User: What surface of the target does the binder cover? The target is a DUF2845 domain-containing protein from Geobacteraceae, and the binder is a nanobody.

Target: MVRKHSLAGALLMISVVTTGHCADDRDSMRCNNYLISIGSTAGELLARCGEPASGSHREQVTIDGTRHYRTMITAEIEDWIYNFGPNQFQYQVTIKNGRVKKIQSLGYGY

Starting nanobody: EVQLVESGGGLVQAGGSLRLSCVASGITLSSWIMAWYRQPPGNERDWVATIVSKYTAYADSVKGRFTVSRDNAKNTLYLQMNSLEPEDTATYYCWDRGRRIWGQGTLVTVSS

Predicted starting complex, target first:
Amino acid sequence: MVRKHSLAGALLMISVVTTGHCADDRDSMRCNNYLISIGSTAGELLARCGEPASGSHREQVTIDGTRHYRTMITAEIEDWIYNFGPNQFQYQVTIKNGRVKKIQSLGYGY
Amino acid sequence: EVQLVESGGGLVQAGGSLRLSCVASGITLSSWIMAWYRQPPGNERDWVATIVSKYTAYADSVKGRFTVSRDNAKNTLYLQMNSLEPEDTATYYCWDRGRRIWGQGTLVTVSS
């Protein structure tokens, strides 16, 4: 009887380790009969997968050059969230300069 | 409160061009995601084109002929329609996803 009370903590630790993804990098995202891959254009993503559920825009500024000369390089970054319903993962698609740069699976959708 | 008003529809011969406008009324700026849909007579509303930020996508049936754009200073979404075909005959609606509102529609009729 005492062993049952002490096992609850150990079971939780074992179960938690084996079950979860919060976010995971992917090479592609399936939209019906299409796969969106790293390098796909934002236009293709939009045409095949439709409107994202939400999104944001930001600029990334990179300073490049030597100690004698520096160049500012600006990249436009978009993060689009796709929701495919409660039985599929949500995805965050990161678009840099008009091309898919990163795809991450998130938790289940809604 | 924001309303969308489409204009620029009319009768045009096949091969012709039209430019549709969708003006947001009120003081609120346009949504980050906007689109054009069309409803042919007696049919369901079909997707035509979407603009998300500065990126655009088109239905296969209109790709290369239609161009969506917007002017945020004027709160206006545009649809440039070139090389029009009789199959493009429909009522065209603009859609503001962020506000979840439709415009009233503008009729485009393309004759042979």

Reply: The site spans a helix bearing L46, A47 and R48, a loop of G50, E51 and P52, and strands carrying H57, E76, E78 and W80. It mixes hydrophobic and charged side chains. Numbering is sequential along each chain, not an antibody scheme. All structures and binding outcomes here are computed, and none has been measured.

User: Each trial is compared with the parent, the best design so far. What happens to binding with R97->Y in the binder's CDR3?

Reply: Predicted binding deteriorates. An aromatic ring replaces a positive charge, but neither version docks reliably, so contacts cannot explain the drop.

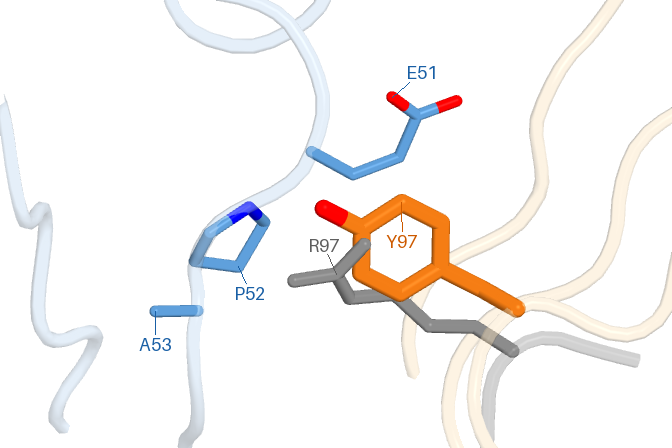
R97->Y beside target E51, P52 and A53, with old side chains gray, new ones orange and target residues blue. Throughout, dashed lines are the polar contacts of just the one model drawn; only those that persist from model to model count as bonds in the text.

User: Where does T56->L in CDR2 land relative to the parent?

Reply: On par, by prediction. Trading a small polar side chain for a hydrophobic one leaves the binder's placement uncertain.

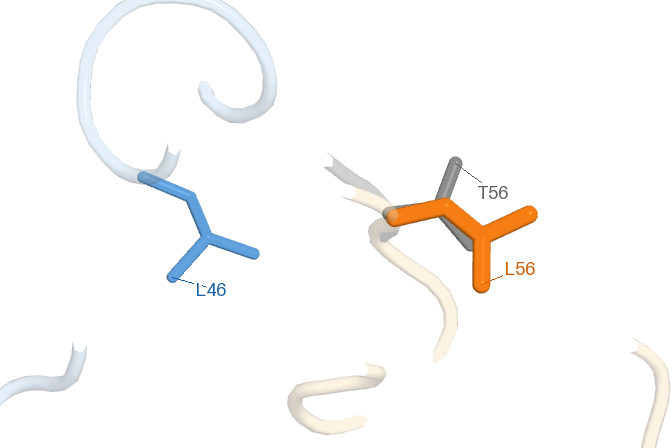
T56->L beside target L46.

User: Is I33->M in CDR1, with S53->A, T56->L and R97->W, an improvement?

Reply: No, it is predicted to be level. The loops become more hydrophobic overall, yet no dependable binding geometry emerges.

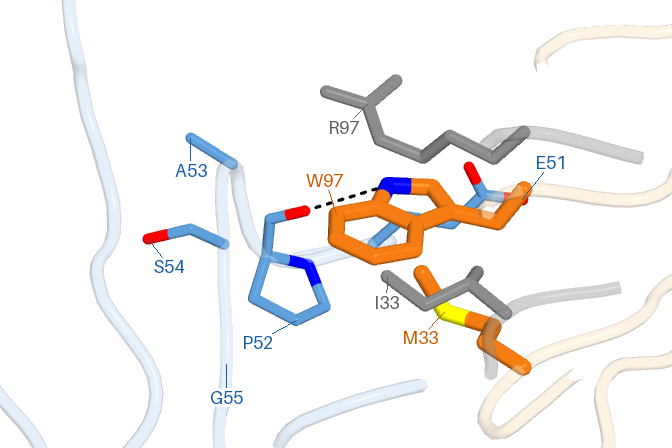
R97->W and I33->M with target residues E51 through G55.

User: Would I33->V, Y55->L, T56->L and R97->K make the binder better?

Reply: Probably not; the prediction is worse. Position 97 stays positive while 55 loses its aromatic ring, but without a settled complex no single replacement can be blamed.

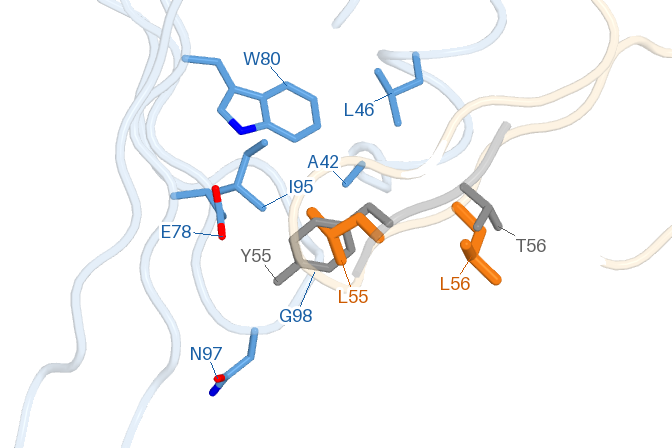
Y55->L and T56->L near target A42, L46, E78, W80 and G98.

User: What does W95->H in CDR3 do to binding?

Reply: Binding is expected to stay level. The smaller, more polar ring leaves the docking unresolved.

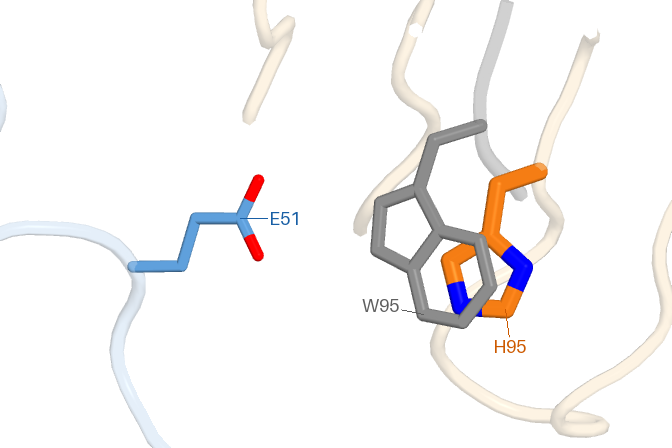
W95->H beside target E51.

User: And where does W95->F land?

Reply: On par again in the predictions. A purely hydrophobic ring does not settle the complex either, so the starting design remains the parent.

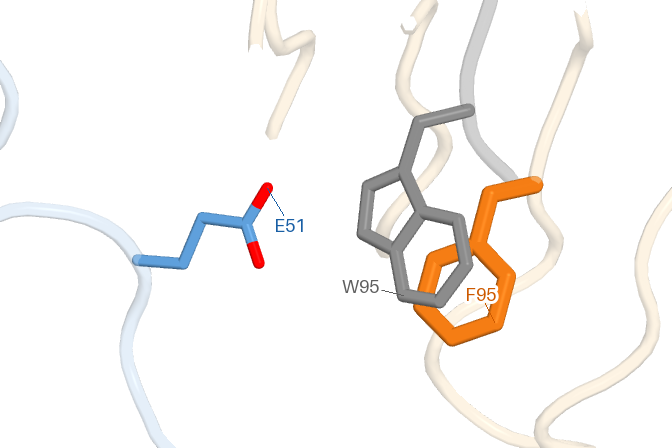
W95->F beside target E51.

User: Is A35->K, at the end of CDR1, an improvement?

Reply: Yes, a predicted improvement. The binder now takes a definite position, with K35 forming a salt bridge to target E51. Lysine has the reach and positive charge that alanine lacks, and pairing with this acid plausibly anchors the complex. This variant becomes the parent.

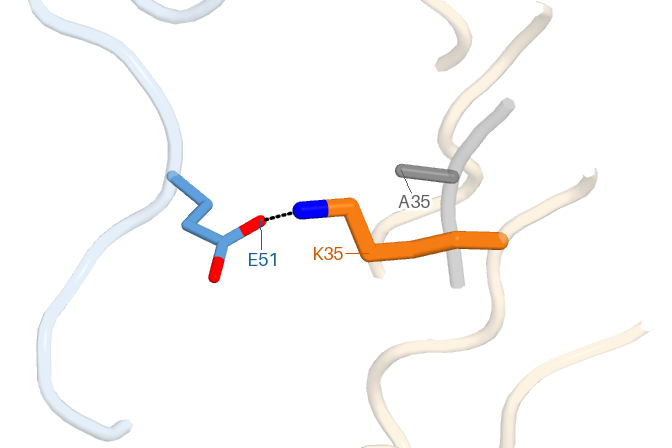
A35->K beside target E51.

User: Would I33->R with S53->P help?

Reply: Probably not; it looks far worse in the model. In the parent, I33 rests against target E51 and S53 hydrogen-bonds to target E78; the variant has no reliable placement. Proline cannot donate that bond and restricts the backbone, a possible cause, though the replacements are not separated.

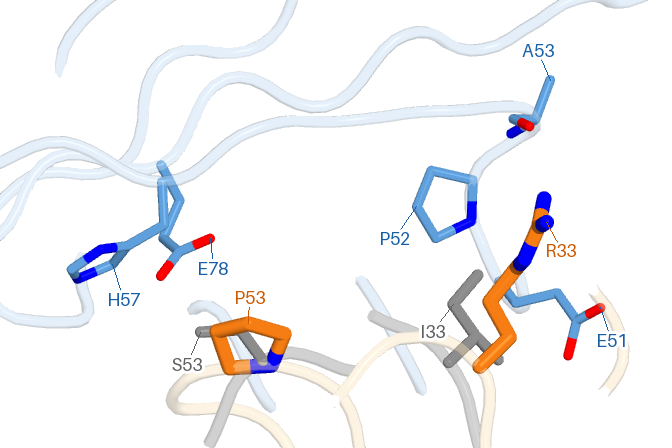
I33->R and S53->P, overlaid on the parent's pose, near target E51, P52, A53, H57 and E78.

User: What happens with W32->S in CDR1 and K54->N in CDR2?

Reply: Predicted binding deteriorates sharply, and the docking becomes uncertain. The parent's W32 lies against target P52, G55 and W80, while K54 forms a salt bridge with target E76. Losing the ring, the charge or both could be responsible.

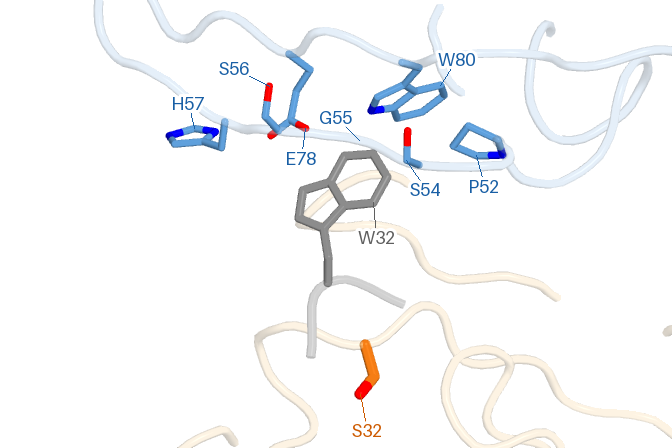
W32->S with target P52, G55, H57 and W80.

User: Where does T50->F in CDR2 land?

Reply: Level with the parent, as modelled. Threonine only grazes target E51, whereas phenylalanine lies against G50 and E51. The added contact brings no clear gain, and the parent stays.

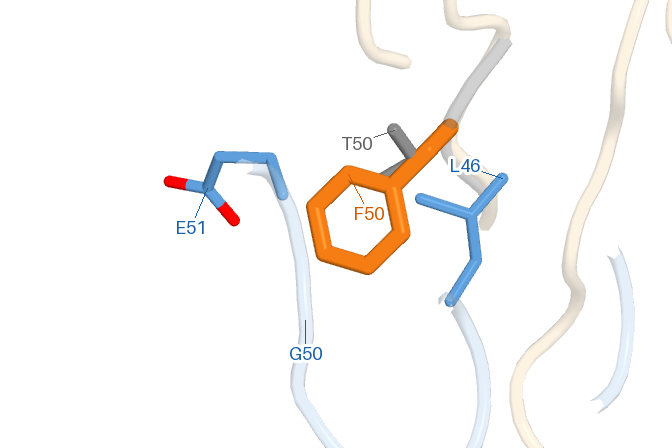
T50->F, with the old binder overlaid on the new pose, beside target L46, G50 and E51.

User: Is S31->G, K35->A, V52->I and T56->A an improvement?

Reply: No, it is a predicted step backward, with no trustworthy docking. In the parent, S31 has no steady contact and T56 only brushes target L46. Removing K35's bridge to E51, or enlarging V52 where it nestles against target L46, P52 and W80, seems a likelier cause, but neither is isolated.

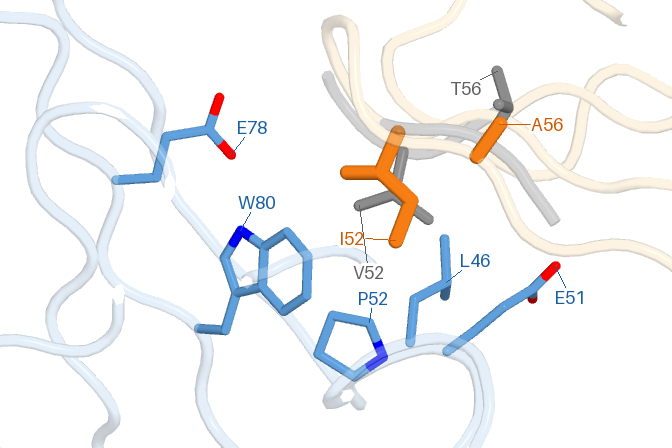
V52->I and T56->A near target L46, P52 and W80.

User: Would T50->F together with A59->R in CDR2 make it better?

Reply: Probably, yes, according to the prediction. Where threonine skimmed target E51, F50 now covers L46, G50 and E51, although binder R97 loses a salt bridge to E51. Since T50->F alone is level, R59 seems to contribute, yet neither it nor the old alanine steadily touches the target, so the contacts do not show how. Both replacements carry forward.

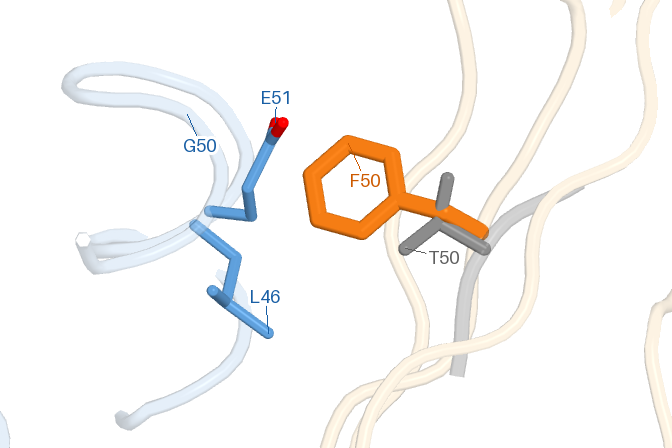
T50->F beside target L46, G50 and E51.

User: What happens to binding with W32->H?

Reply: It is predicted to hold level. Tryptophan covers target P52, S54, G55 and W80, while histidine only skims G55, S56 and H57. New contacts may compensate: binder I33 meets target S54, K35 presses against E51, and R97 regains its bridge to E51. The parent keeps W32.

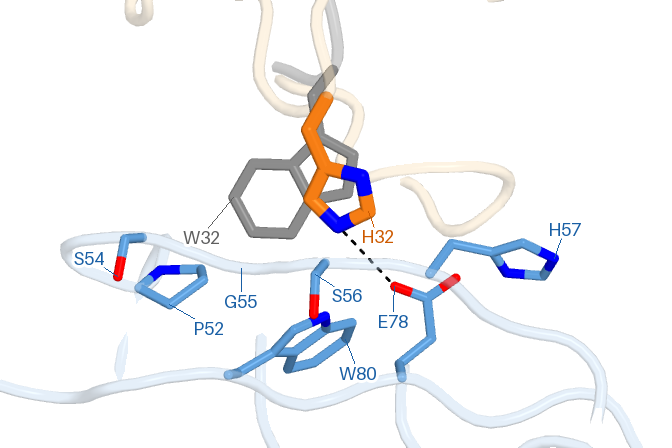
W32->H with target P52, S54, G55, S56, H57 and W80.

User: Where does S31->D, I33->R, K35->A and S53->H land?

Reply: Above the parent in the predictions, and all carry forward. Position 33 goes from touching target E51 to hydrogen-bonding with the backbone of P52 and A53, a job suited to arginine's long, donor-rich side chain. Binder H53 keeps serine's hydrogen bond to target E78 and adds ring packing against H57 and E78. Position 31 still has no steady contact, and A35 gives up the bridge to E51, so that lysine is dispensable here.

Elsewhere, binder A57 gains contact with target A47 and binder D60 forms a salt bridge with target R48, while W32 leaves target W80 and F50 leaves L46. No replacement earns the credit alone, but R33's presence makes proline the stronger suspect in the earlier I33->R, S53->P trial.

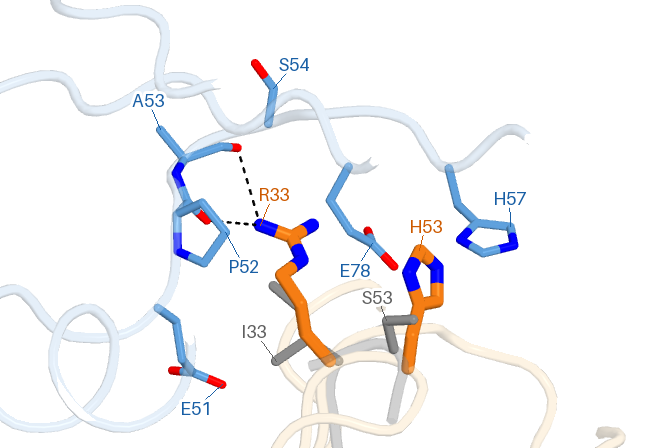
I33->R and S53->H with target E51, P52, A53, H57 and E78.

User: Is A57->G in CDR2 an improvement?

Reply: Yes, the model favors it, and it becomes the parent. Alanine sits against target L46 and A47, whereas glycine only brushes G43, L46 and A47. Meanwhile F50 recovers target L46, and W32 gains target H57. Removing the methyl group may let the binder settle more comfortably against the helix.

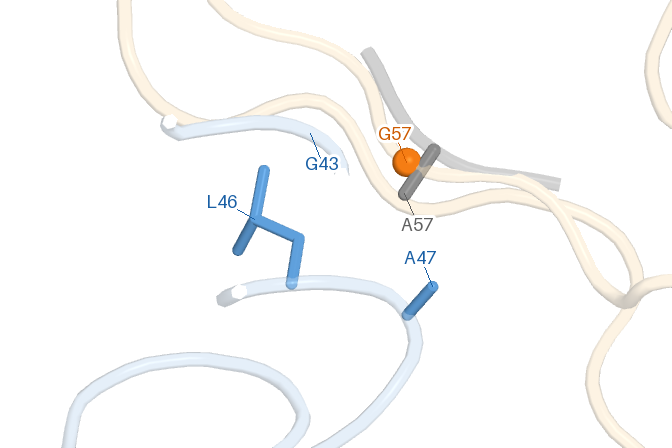
A57->G beside target G43, L46 and A47.

User: Would R33->K, F50->P, G57->A and R97->L make the binder better?

Reply: Probably not; the prediction is far worse, with no stable placement. Lysine offers fewer hydrogen-bonding options than R33 has toward the target backbone, proline removes the ring covering target L46, and the methyl returns at 57. Leucine also cannot form the salt bridge that the parent's R97 makes with target E51. Any of these may contribute.

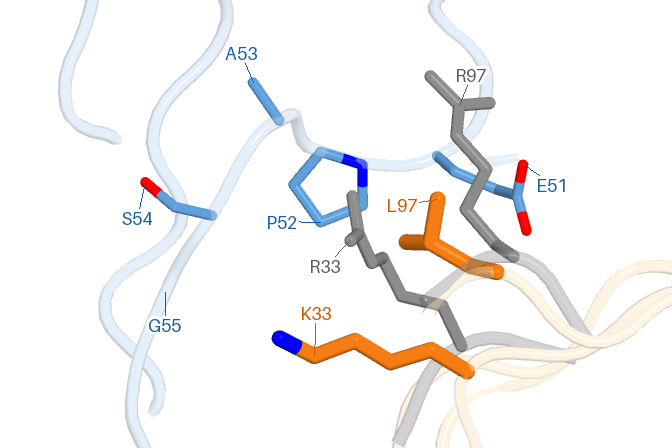
R33->K and R97->L, overlaid on the parent's pose, with target residues E51 through G55.

User: What happens with W32->Y, F50->N, G57->A and R97->E?

Reply: Predicted binding falls steeply, and the docking is again unresolved. Glutamate at 97 would face target E51 with a like charge, and asparagine gives up F50's hydrophobic face. Tyrosine alters the ring lying on target G55 and H57, and alanine undoes the favorable glycine. Repulsion is a plausible factor, but the effects cannot be separated.

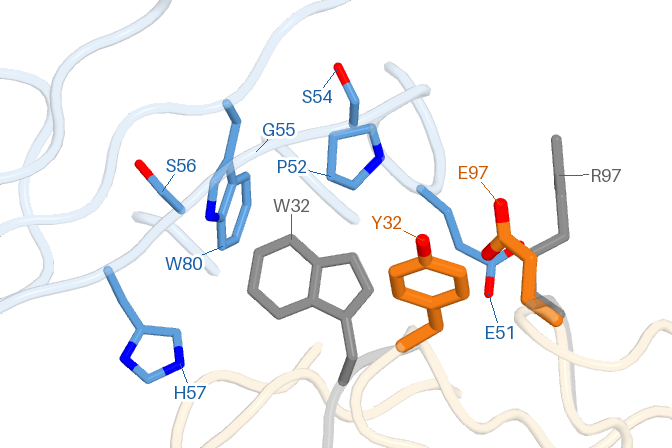
W32->Y and R97->E, overlaid on the parent's pose, near target E51, P52, G55, H57 and W80.

User: Which design is best overall, and what does this target want?

Reply: The design from the A57->G trial is best, predicted to bind far better than the start and with a confidently modelled interface. It carries S31->D, I33->R, T50->F, S53->H, A57->G and A59->R.

Final nanobody: EVQLVESGGGLVQAGGSLRLSCVASGITLSDWRMAWYRQPPGNERDWVAFIVHKYTGYRDSVKGRFTVSRDNAKNTLYLQMNSLEPEDTATYYCWDRGRRIWGQGTLVTVSS

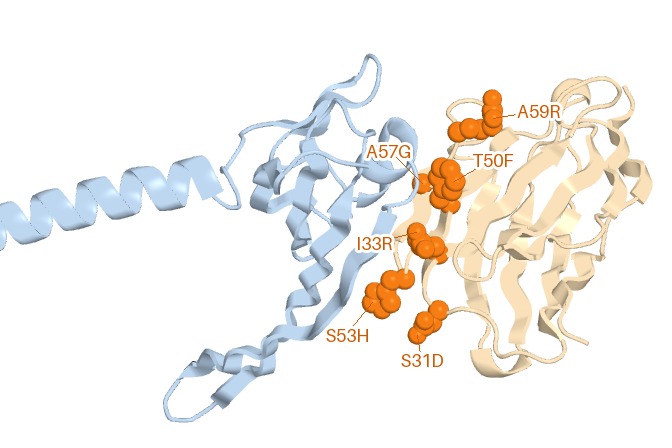
The final complex, with the target pale blue, the binder pale orange and side chains that differ from the start as orange spheres.

The predictions favor a hydrophobic center built largely from CDR2. Binder F50 covers target L46, G50 and E51, compact V52 fits against L46, P52 and W80, and Y55 lies against A42, E78, W80 and G98 while hydrogen-bonding to the G98 backbone. Beside these, framework W47 rests on target A47, and glycine is preferred to alanine at binder position 57. Position 32 accepts tryptophan or, in the one setting tried, histidine.

Around that center, they favor complementary charges and hydrogen-bond donors: binder R97 for target E51, K54 for E76, D60 for R48, H53 for E78, and R33 for the backbone of P52 and A53. Several of these roles rest on modelled contacts or grouped replacements alone.

The predictions disfavor combinations that put proline at 50 or 53, remove both the ring at 32 and the charge at 54, or leave target E51 without a positive partner, including one that faces it with another acid.